Researcher: The target is MepS, a murein DD-endopeptidase/LD-carboxypeptidase from Gammaproteobacteria, and the design is a 94-residue minibinder.

Target sequence: MQWVVKHHHWQASQDEFENLVRNVDVKSRIMDQYADWKGVRYRLGGSTKKGIDCSGFVQRTFREQFGLELPRSTYEQQEMGKSVSRSNLRTGDLVLFRAGSTGRHVGIYIGNNQFVHASTSSGVIISSMNEPYWKKRYNEARRVLSRS

Starting design: DEEEEEEEETEEQIEWLERILKKLKEIFERQKNNGSISRELYIALIAGLKFIRYFLFFLKKQGGDEELIEKLEELYEEAKELLKEVQENLEEQQ

Backbone model:
Amino acid sequence: MQWVVKHHHWQASQDEFENLVRNVDVKSRIMDQYADWKGVRYRLGGSTKKGIDCSGFVQRTFREQFGLELPRSTYEQQEMGKSVSRSNLRTGDLVLFRAGSTGRHVGIYIGNNQFVHASTSSGVIISSMNEPYWKKRYNEARRVLSRS
Amino acid sequence: DEEEEEEEETEEQIEWLERILKKLKEIFERQKNNGSISRELYIALIAGLKFIRYFLFFLKKQGGDEELIEKLEELYEEAKELLKEVQENLEEQQ
């Protein structure tokens, strides 16, 4: 009986530890992308350092940092992965807002109610989900990174 | 038999911990190059040290293989050293 109880707690402890390591790894990779792209201006339909839009930045980030090809458009991206409630957000989740010229805006959650995105007004920047503009426009979140 | 299966599971867990520690070292180097050490890295290392400590206690209480215990103790010390470096870098960011 003690062996069975210890193995059960062991698996749960191992899962918790793996989640912490994955979380920090994911954040580190996203922050590398941010450091490289910080301040790049917004351009609808753009995908380069001369200008990039929100879904383009997400697509490049996941391709370059995670080897995961996401669709080009925000509408397609919001259908990817699993739906995630705001209370269960973790680093790497896509956060979607009712904003922008197409009616949808996407960023990448990095913890502490912050997300990285290509902002229409400021280019590639970190913003807060608690800021009134973004809080009011929050729509949903999608988890596209699988548990490994 | 059961004893042999438990030793294989122990070896697999130690190999898993080795891979995790390598990954945490790589993450630390990445964050140093970015100039931004995260609290998440510190938290993960604290959890890892607690995990390894518990694993060592379990193996020693069971009379586990001494070679595997020594290897796990080496991993524990490596993780402690990494945590110390992370703490020092976090304090410098203040």

How does it sit?

Modeller: Two binder helices lie against a helical stretch of the target. On the first, W16, I20, L24 and I27 run along target F17, V21 and V24, while R30 forms salt bridges with target D25 and D32. On the second, F51, Y54 and F55 gather around target W10, and E40 pairs with target K27. All structures and binding outcomes here are computed, not measured.

Researcher: In which direction do the mutations E9M and W16F push predicted binding?

Modeller: Nowhere much, so the parent sequence, our best so far, stays. M9 reaches target W3 and H7. F16 keeps tryptophan's packing on target Q14, F17 and E18, but lacks the ring NH to hydrogen-bond with E18. Small gains and losses may cancel.

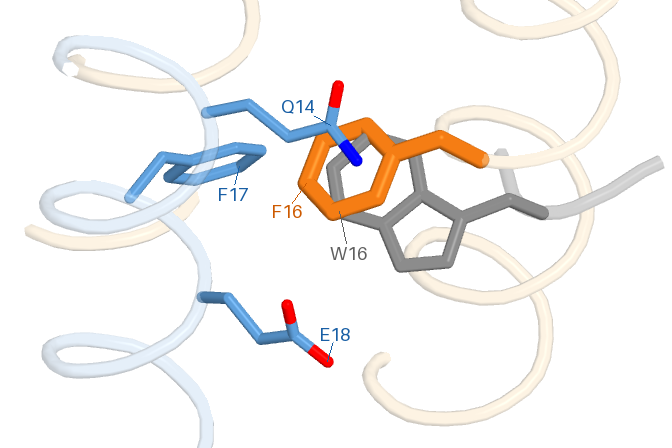
W16F beside target Q14, F17 and E18, with the old side chain gray, the new orange and target residues blue. Only one of the repeated predictions is pictured each time, with dashes for its possible hydrogen bonds; the description keeps to bonds found in a majority of the models.

Researcher: Is predicted binding gained or reduced with W16F, K23L and F58R?

Modeller: Gained, and this candidate becomes the parent sequence. F16 packs as before, and position 58 makes no lasting contact either way. Where lysine only grazed target V21 and D25, L23 settles against them. That may extend the nonpolar interface, though no mutation is isolated.

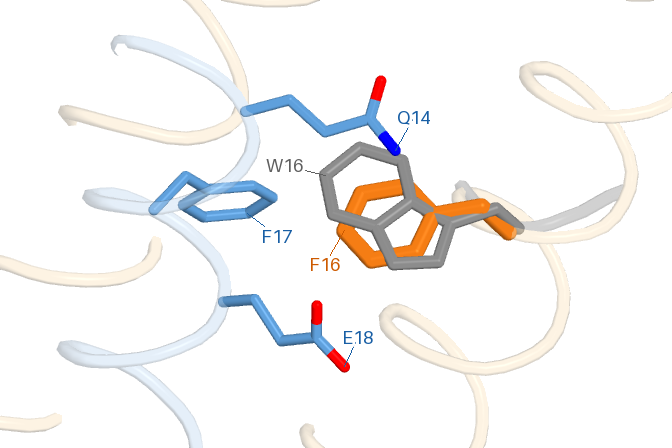
W16F with target Q14, F17 and E18.

Researcher: Say we engineer in R30E, F55G and K61A. Gain, loss or no real change?

Modeller: A predicted loss. R30's salt bridge to target D25 and hydrogen bond to S28 disappear, and glutamate sits near the like-charged D32, probably repelling it. G55 gives up most packing on target W10. Position 61 stays off the interface.

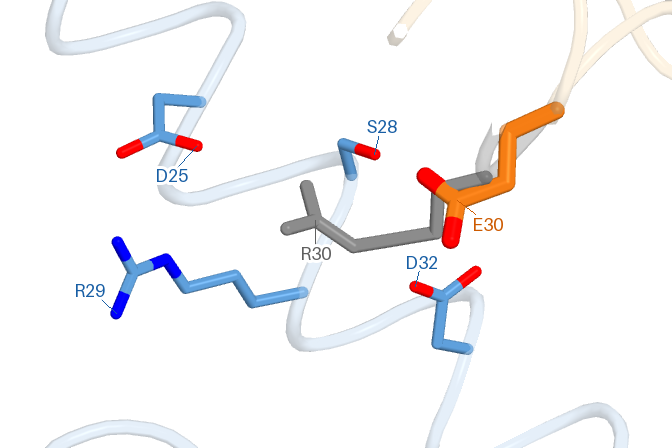
R30E near target D25, S28, R29 and D32.

Researcher: Pick the word for modelled binding with E9K, Q31K and K61R: stronger or weaker?

Modeller: Weaker, by far. K31 gains a salt bridge to target D32, while K9 and R61 hold nothing. Binder R30 also pairs with D32, but loses its packing there and on target S28 and R29. The neighboring positive charges may compete.

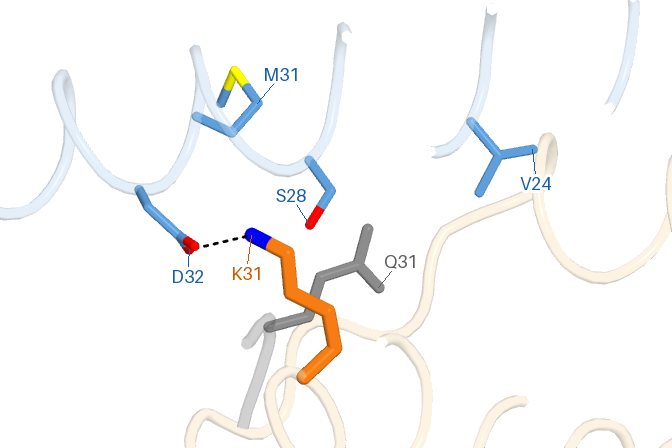
Q31K near target S28 and D32.

Researcher: True or false: L41D and Y54I are predicted to favor binding.

Modeller: False; they strongly disfavor it, and the binder sits differently. L41 rested on target V24, a nonpolar surface ill suited to aspartate, and D41 loses that contact. Position 54 moves from brushing target W10 to packing on L20.

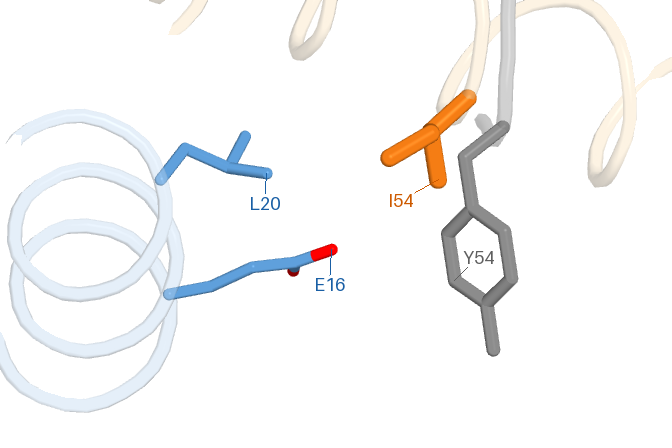
Y54I near target E16 and L20, with the old binder laid onto the new pose.

Researcher: What impact do L17Q, L24Y and I27K have?

Modeller: Predicted binding strength falls sharply, and no reliable placement emerges. In the parent sequence, L17 skims target F17, L24 meets V21, and I27 covers V24 and D25. Polar, bulkier or charged replacements plausibly spoil this hydrophobic strip.

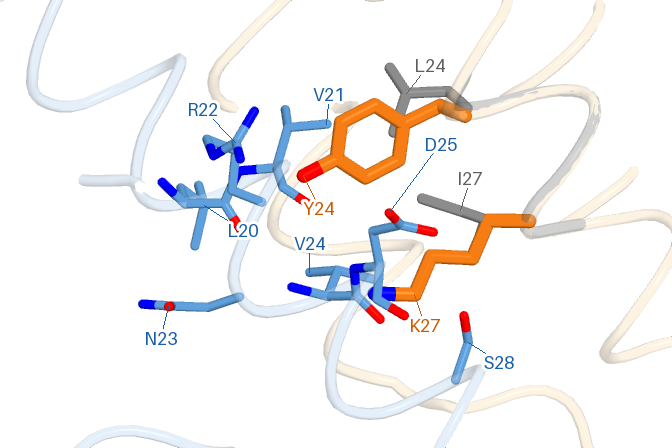
I27K and L24Y near target V21, V24 and D25, with the variant laid onto the earlier pose.

Researcher: Which way do I27N, A44L and G48Y move it?

Modeller: Far downward in the prediction, despite added contacts. N27 keeps isoleucine's partners and hydrogen-bonds to target D25 and S28. L44 spreads from target L20 to F17 and V21, and Y48 presses on F17, which glycine hardly met. The larger side chains may crowd the helices.

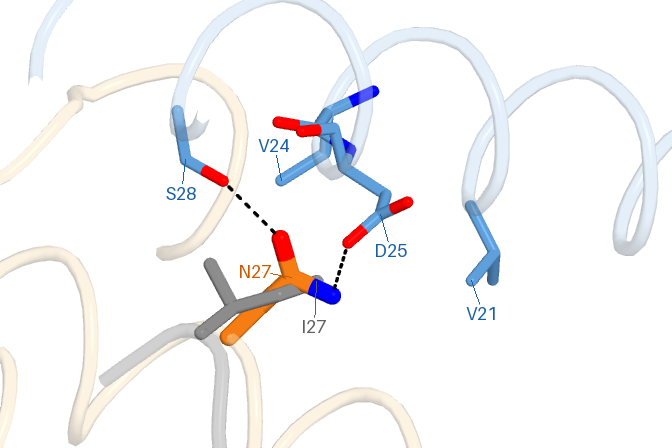
I27N with target V24, D25 and S28.

Researcher: Is binding gained or reduced with F16Y and R30W?

Modeller: Greatly reduced in the model, leaving no trustworthy arrangement to inspect. Tryptophan cannot reproduce R30's salt bridge to target D25, a likely cost. Y16 adds a hydroxyl to the ring that lay against target F17, with unknown effect.

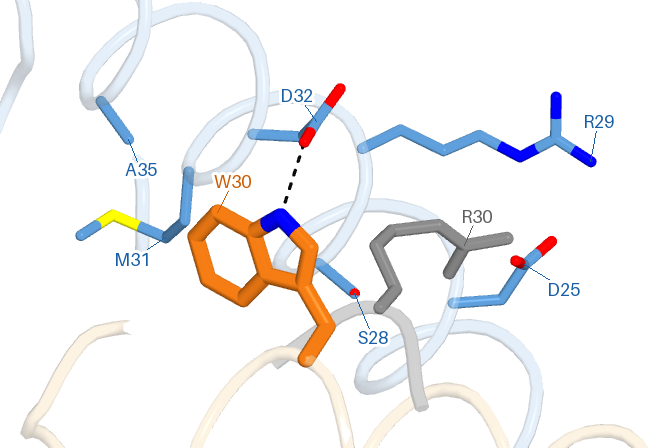
R30W near target D25, S28 and D32.

Researcher: Suppose we introduce L23N and F51H. What changes?

Modeller: A large loss is predicted. N23 lets go of target V21 and D25. H51 retains phenylalanine's neighbors, target W10, S13, Q14 and F17, but its smaller, polar ring probably suits that aromatic patch less well.

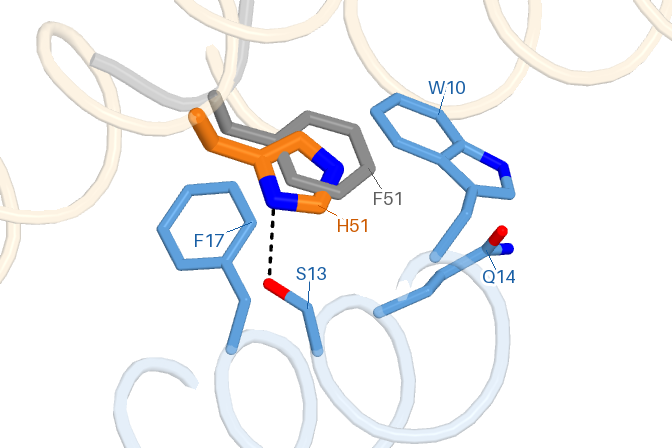
F51H among target W10, S13, Q14 and F17.

Researcher: Stronger or weaker with Q13M, Y54E and F55K?

Modeller: Neither; predicted binding is about equal, and the parent sequence stays. M13 and K55 both preserve packing on target W10, presumably through their long carbon chains. E54 gives up only a marginal touch on that ring.

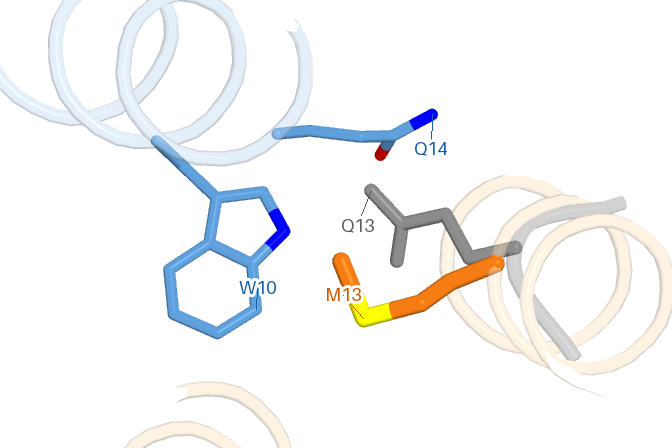
Q13M beside target W10 and Q14.

Researcher: True or false: R30T and L41W would favor binding.

Modeller: False; modelled binding is far poorer, with no dependable pose. Threonine is short and uncharged, unlike the arginine that reached target D25. Tryptophan may also be too bulky where L41 met target V24.

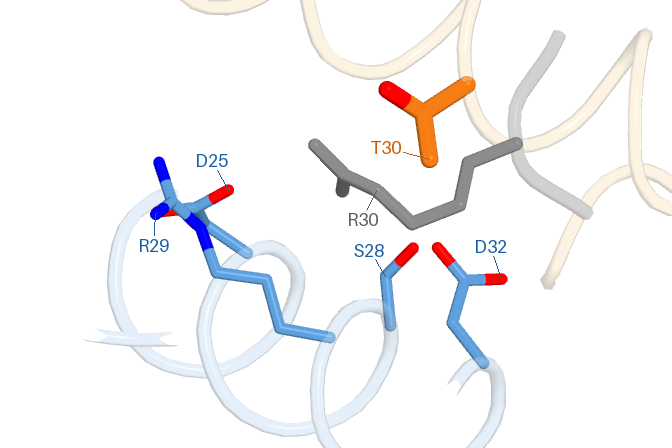
R30T near target D25, S28 and D32.

Researcher: How do I27V, R30M and A47S affect binding strength?

Modeller: It is predicted to drop steeply. The shorter V27 keeps target D25 but loses V24. M30 still lies on target S28 and D32 without arginine's salt bridge or hydrogen bond, suggesting that length alone is insufficient. S47 touches target F17 as alanine did.

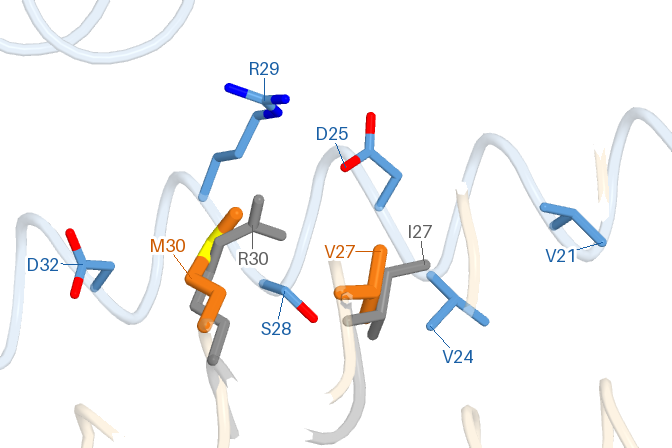
R30M and I27V near target V24, D25, S28 and D32.

Researcher: Where do I27S, F51I and R58I push predicted binding?

Modeller: A long way down. S27 trades packing on target V24 and D25 for a hydrogen bond to S28. I51 keeps target F17 but loses W10, S13 and Q14, while I58 just grazes W3. Reduced nonpolar coverage is a likely cause.

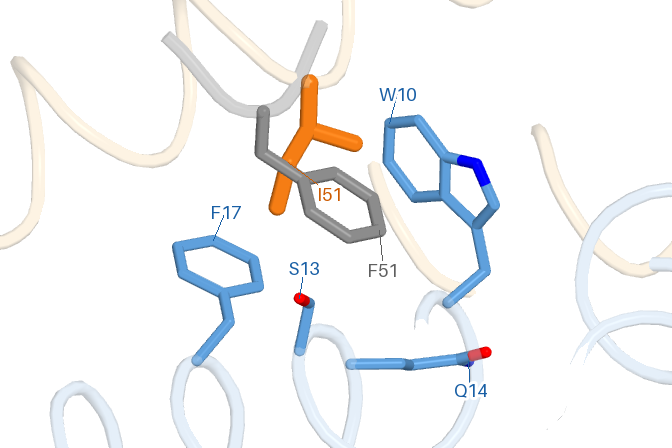
F51I with target W10, S13, Q14 and F17.

Researcher: Do Q13W, R30E and N34R gain binding or reduce it?

Modeller: They reduce it heavily in the prediction, and the binder's position becomes uncertain. E30 would bring negative charge toward target D25 and D32. R34 replaces an asparagine that hydrogen-bonded to D32, and W13 adds bulk beside target W10. Their shares cannot be separated.

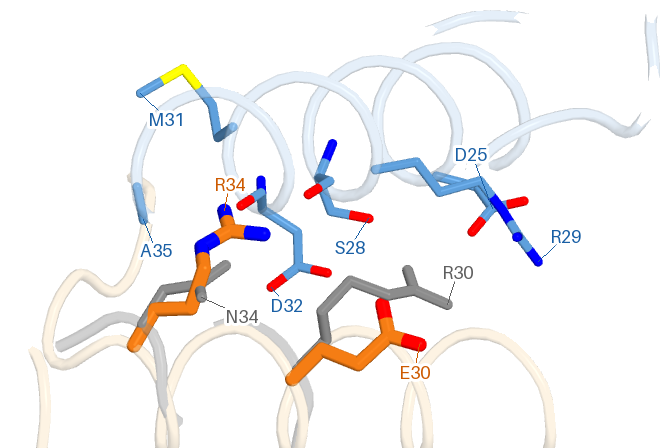
R30E and N34R near target D25 and D32, with the variant laid onto the earlier pose.

Researcher: Say we make G48A and F55Q. Gain, loss or no real change?

Modeller: A large predicted loss, which the contacts don't explain. A48 meets target F17 more fully than glycine did, and Q55 still lies on target W10. Since the G48Y candidate also suffered, space at 48 may be tight.

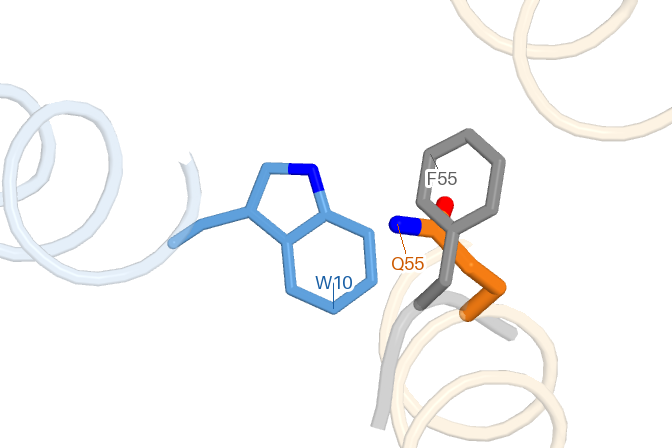
F55Q beside target W10.

Researcher: Is the candidate with Q13V and Q31E stronger or weaker?

Modeller: Stronger, by prediction, and it becomes the parent sequence. V13 leaves target W10 and only brushes Q14, while E31 rests on target S28, which glutamine scarcely reached. Binder N34 gains a hydrogen bond to the S28 backbone and packing on target M31. That end may seat better, although A44 and A47 lose contacts.

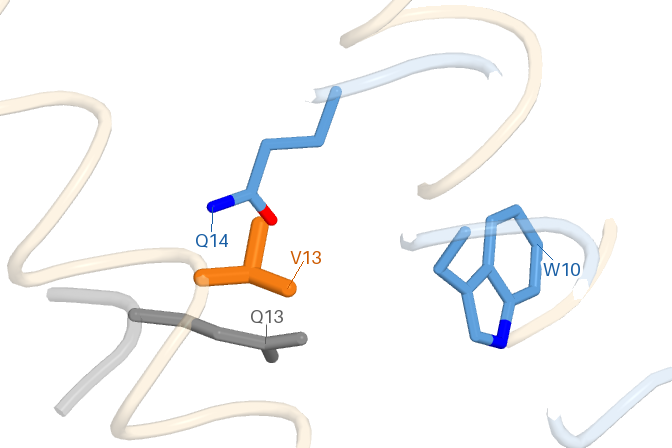
Q13V near target W10 and Q14.

Researcher: True or false: I27H and F51I are expected to favor binding.

Modeller: False; they disfavor it greatly. H27 keeps target V24 and D25, adds S28 and hydrogen-bonds to D25, but binder R30 loses its salt bridge there. Histidine may be competing for that partner. Position 51 shifts from target S13 and Q14 to W10 and F17.

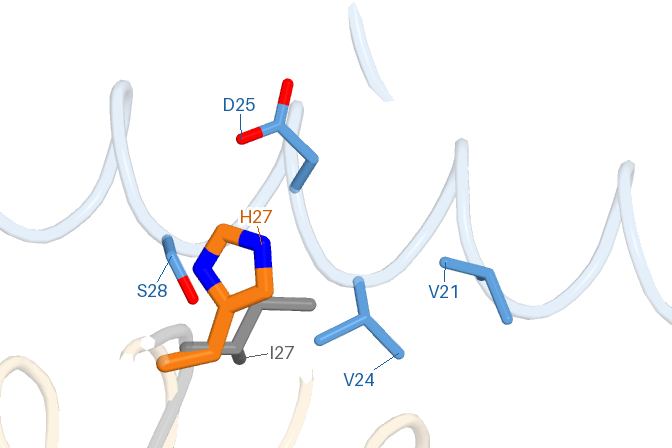
I27H with target V24, D25 and S28.

Researcher: Which design comes out best?

Modeller: The one carrying Q13V, W16F, K23L, Q31E and F58R. Its interface is confidently modelled, and its predicted binding is far better than the starting design's.

Final design: DEEEEEEEETEEVIEFLERILKLLKEIFEREKNNGSISRELYIALIAGLKFIRYFLFRLKKQGGDEELIEKLEELYEEAKELLKEVQENLEEQQ

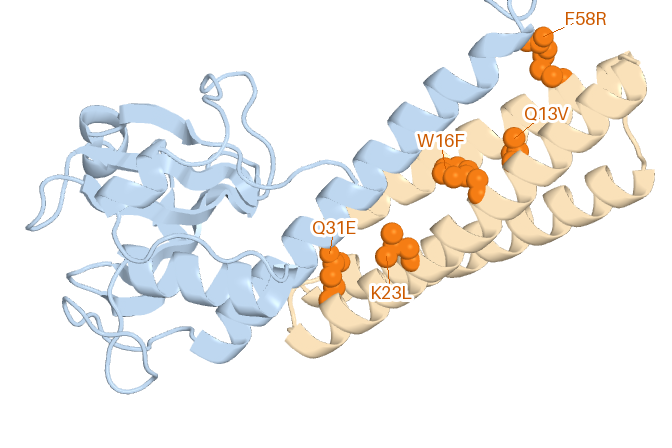
The final complex, with the target pale blue, the binder pale orange and side chains that differ from the start as orange spheres.

Researcher: What does this target want from a binder?

Modeller: The predictions favor a hydrophobic strip of binder F16, I20, L23, L24 and I27 along target F17, V21 and V24, supported by L41 and an aromatic F51. At the polar end, they favor R30 pairing with target D25, N34 hydrogen-bonding to target S28 and D32, and E40 pairing with target K27. Binder positions 13, 54 and 55, near target W10, accept some variety.

Mutations always came in groups, so individual roles are inferred. Still, the predictions argue against replacing R30, I27 or F51, enlarging G48, or putting lysine at 31. Extra hydrogen bonds in the hydrophobic strip are best not bought at the cost of its nonpolar side chains.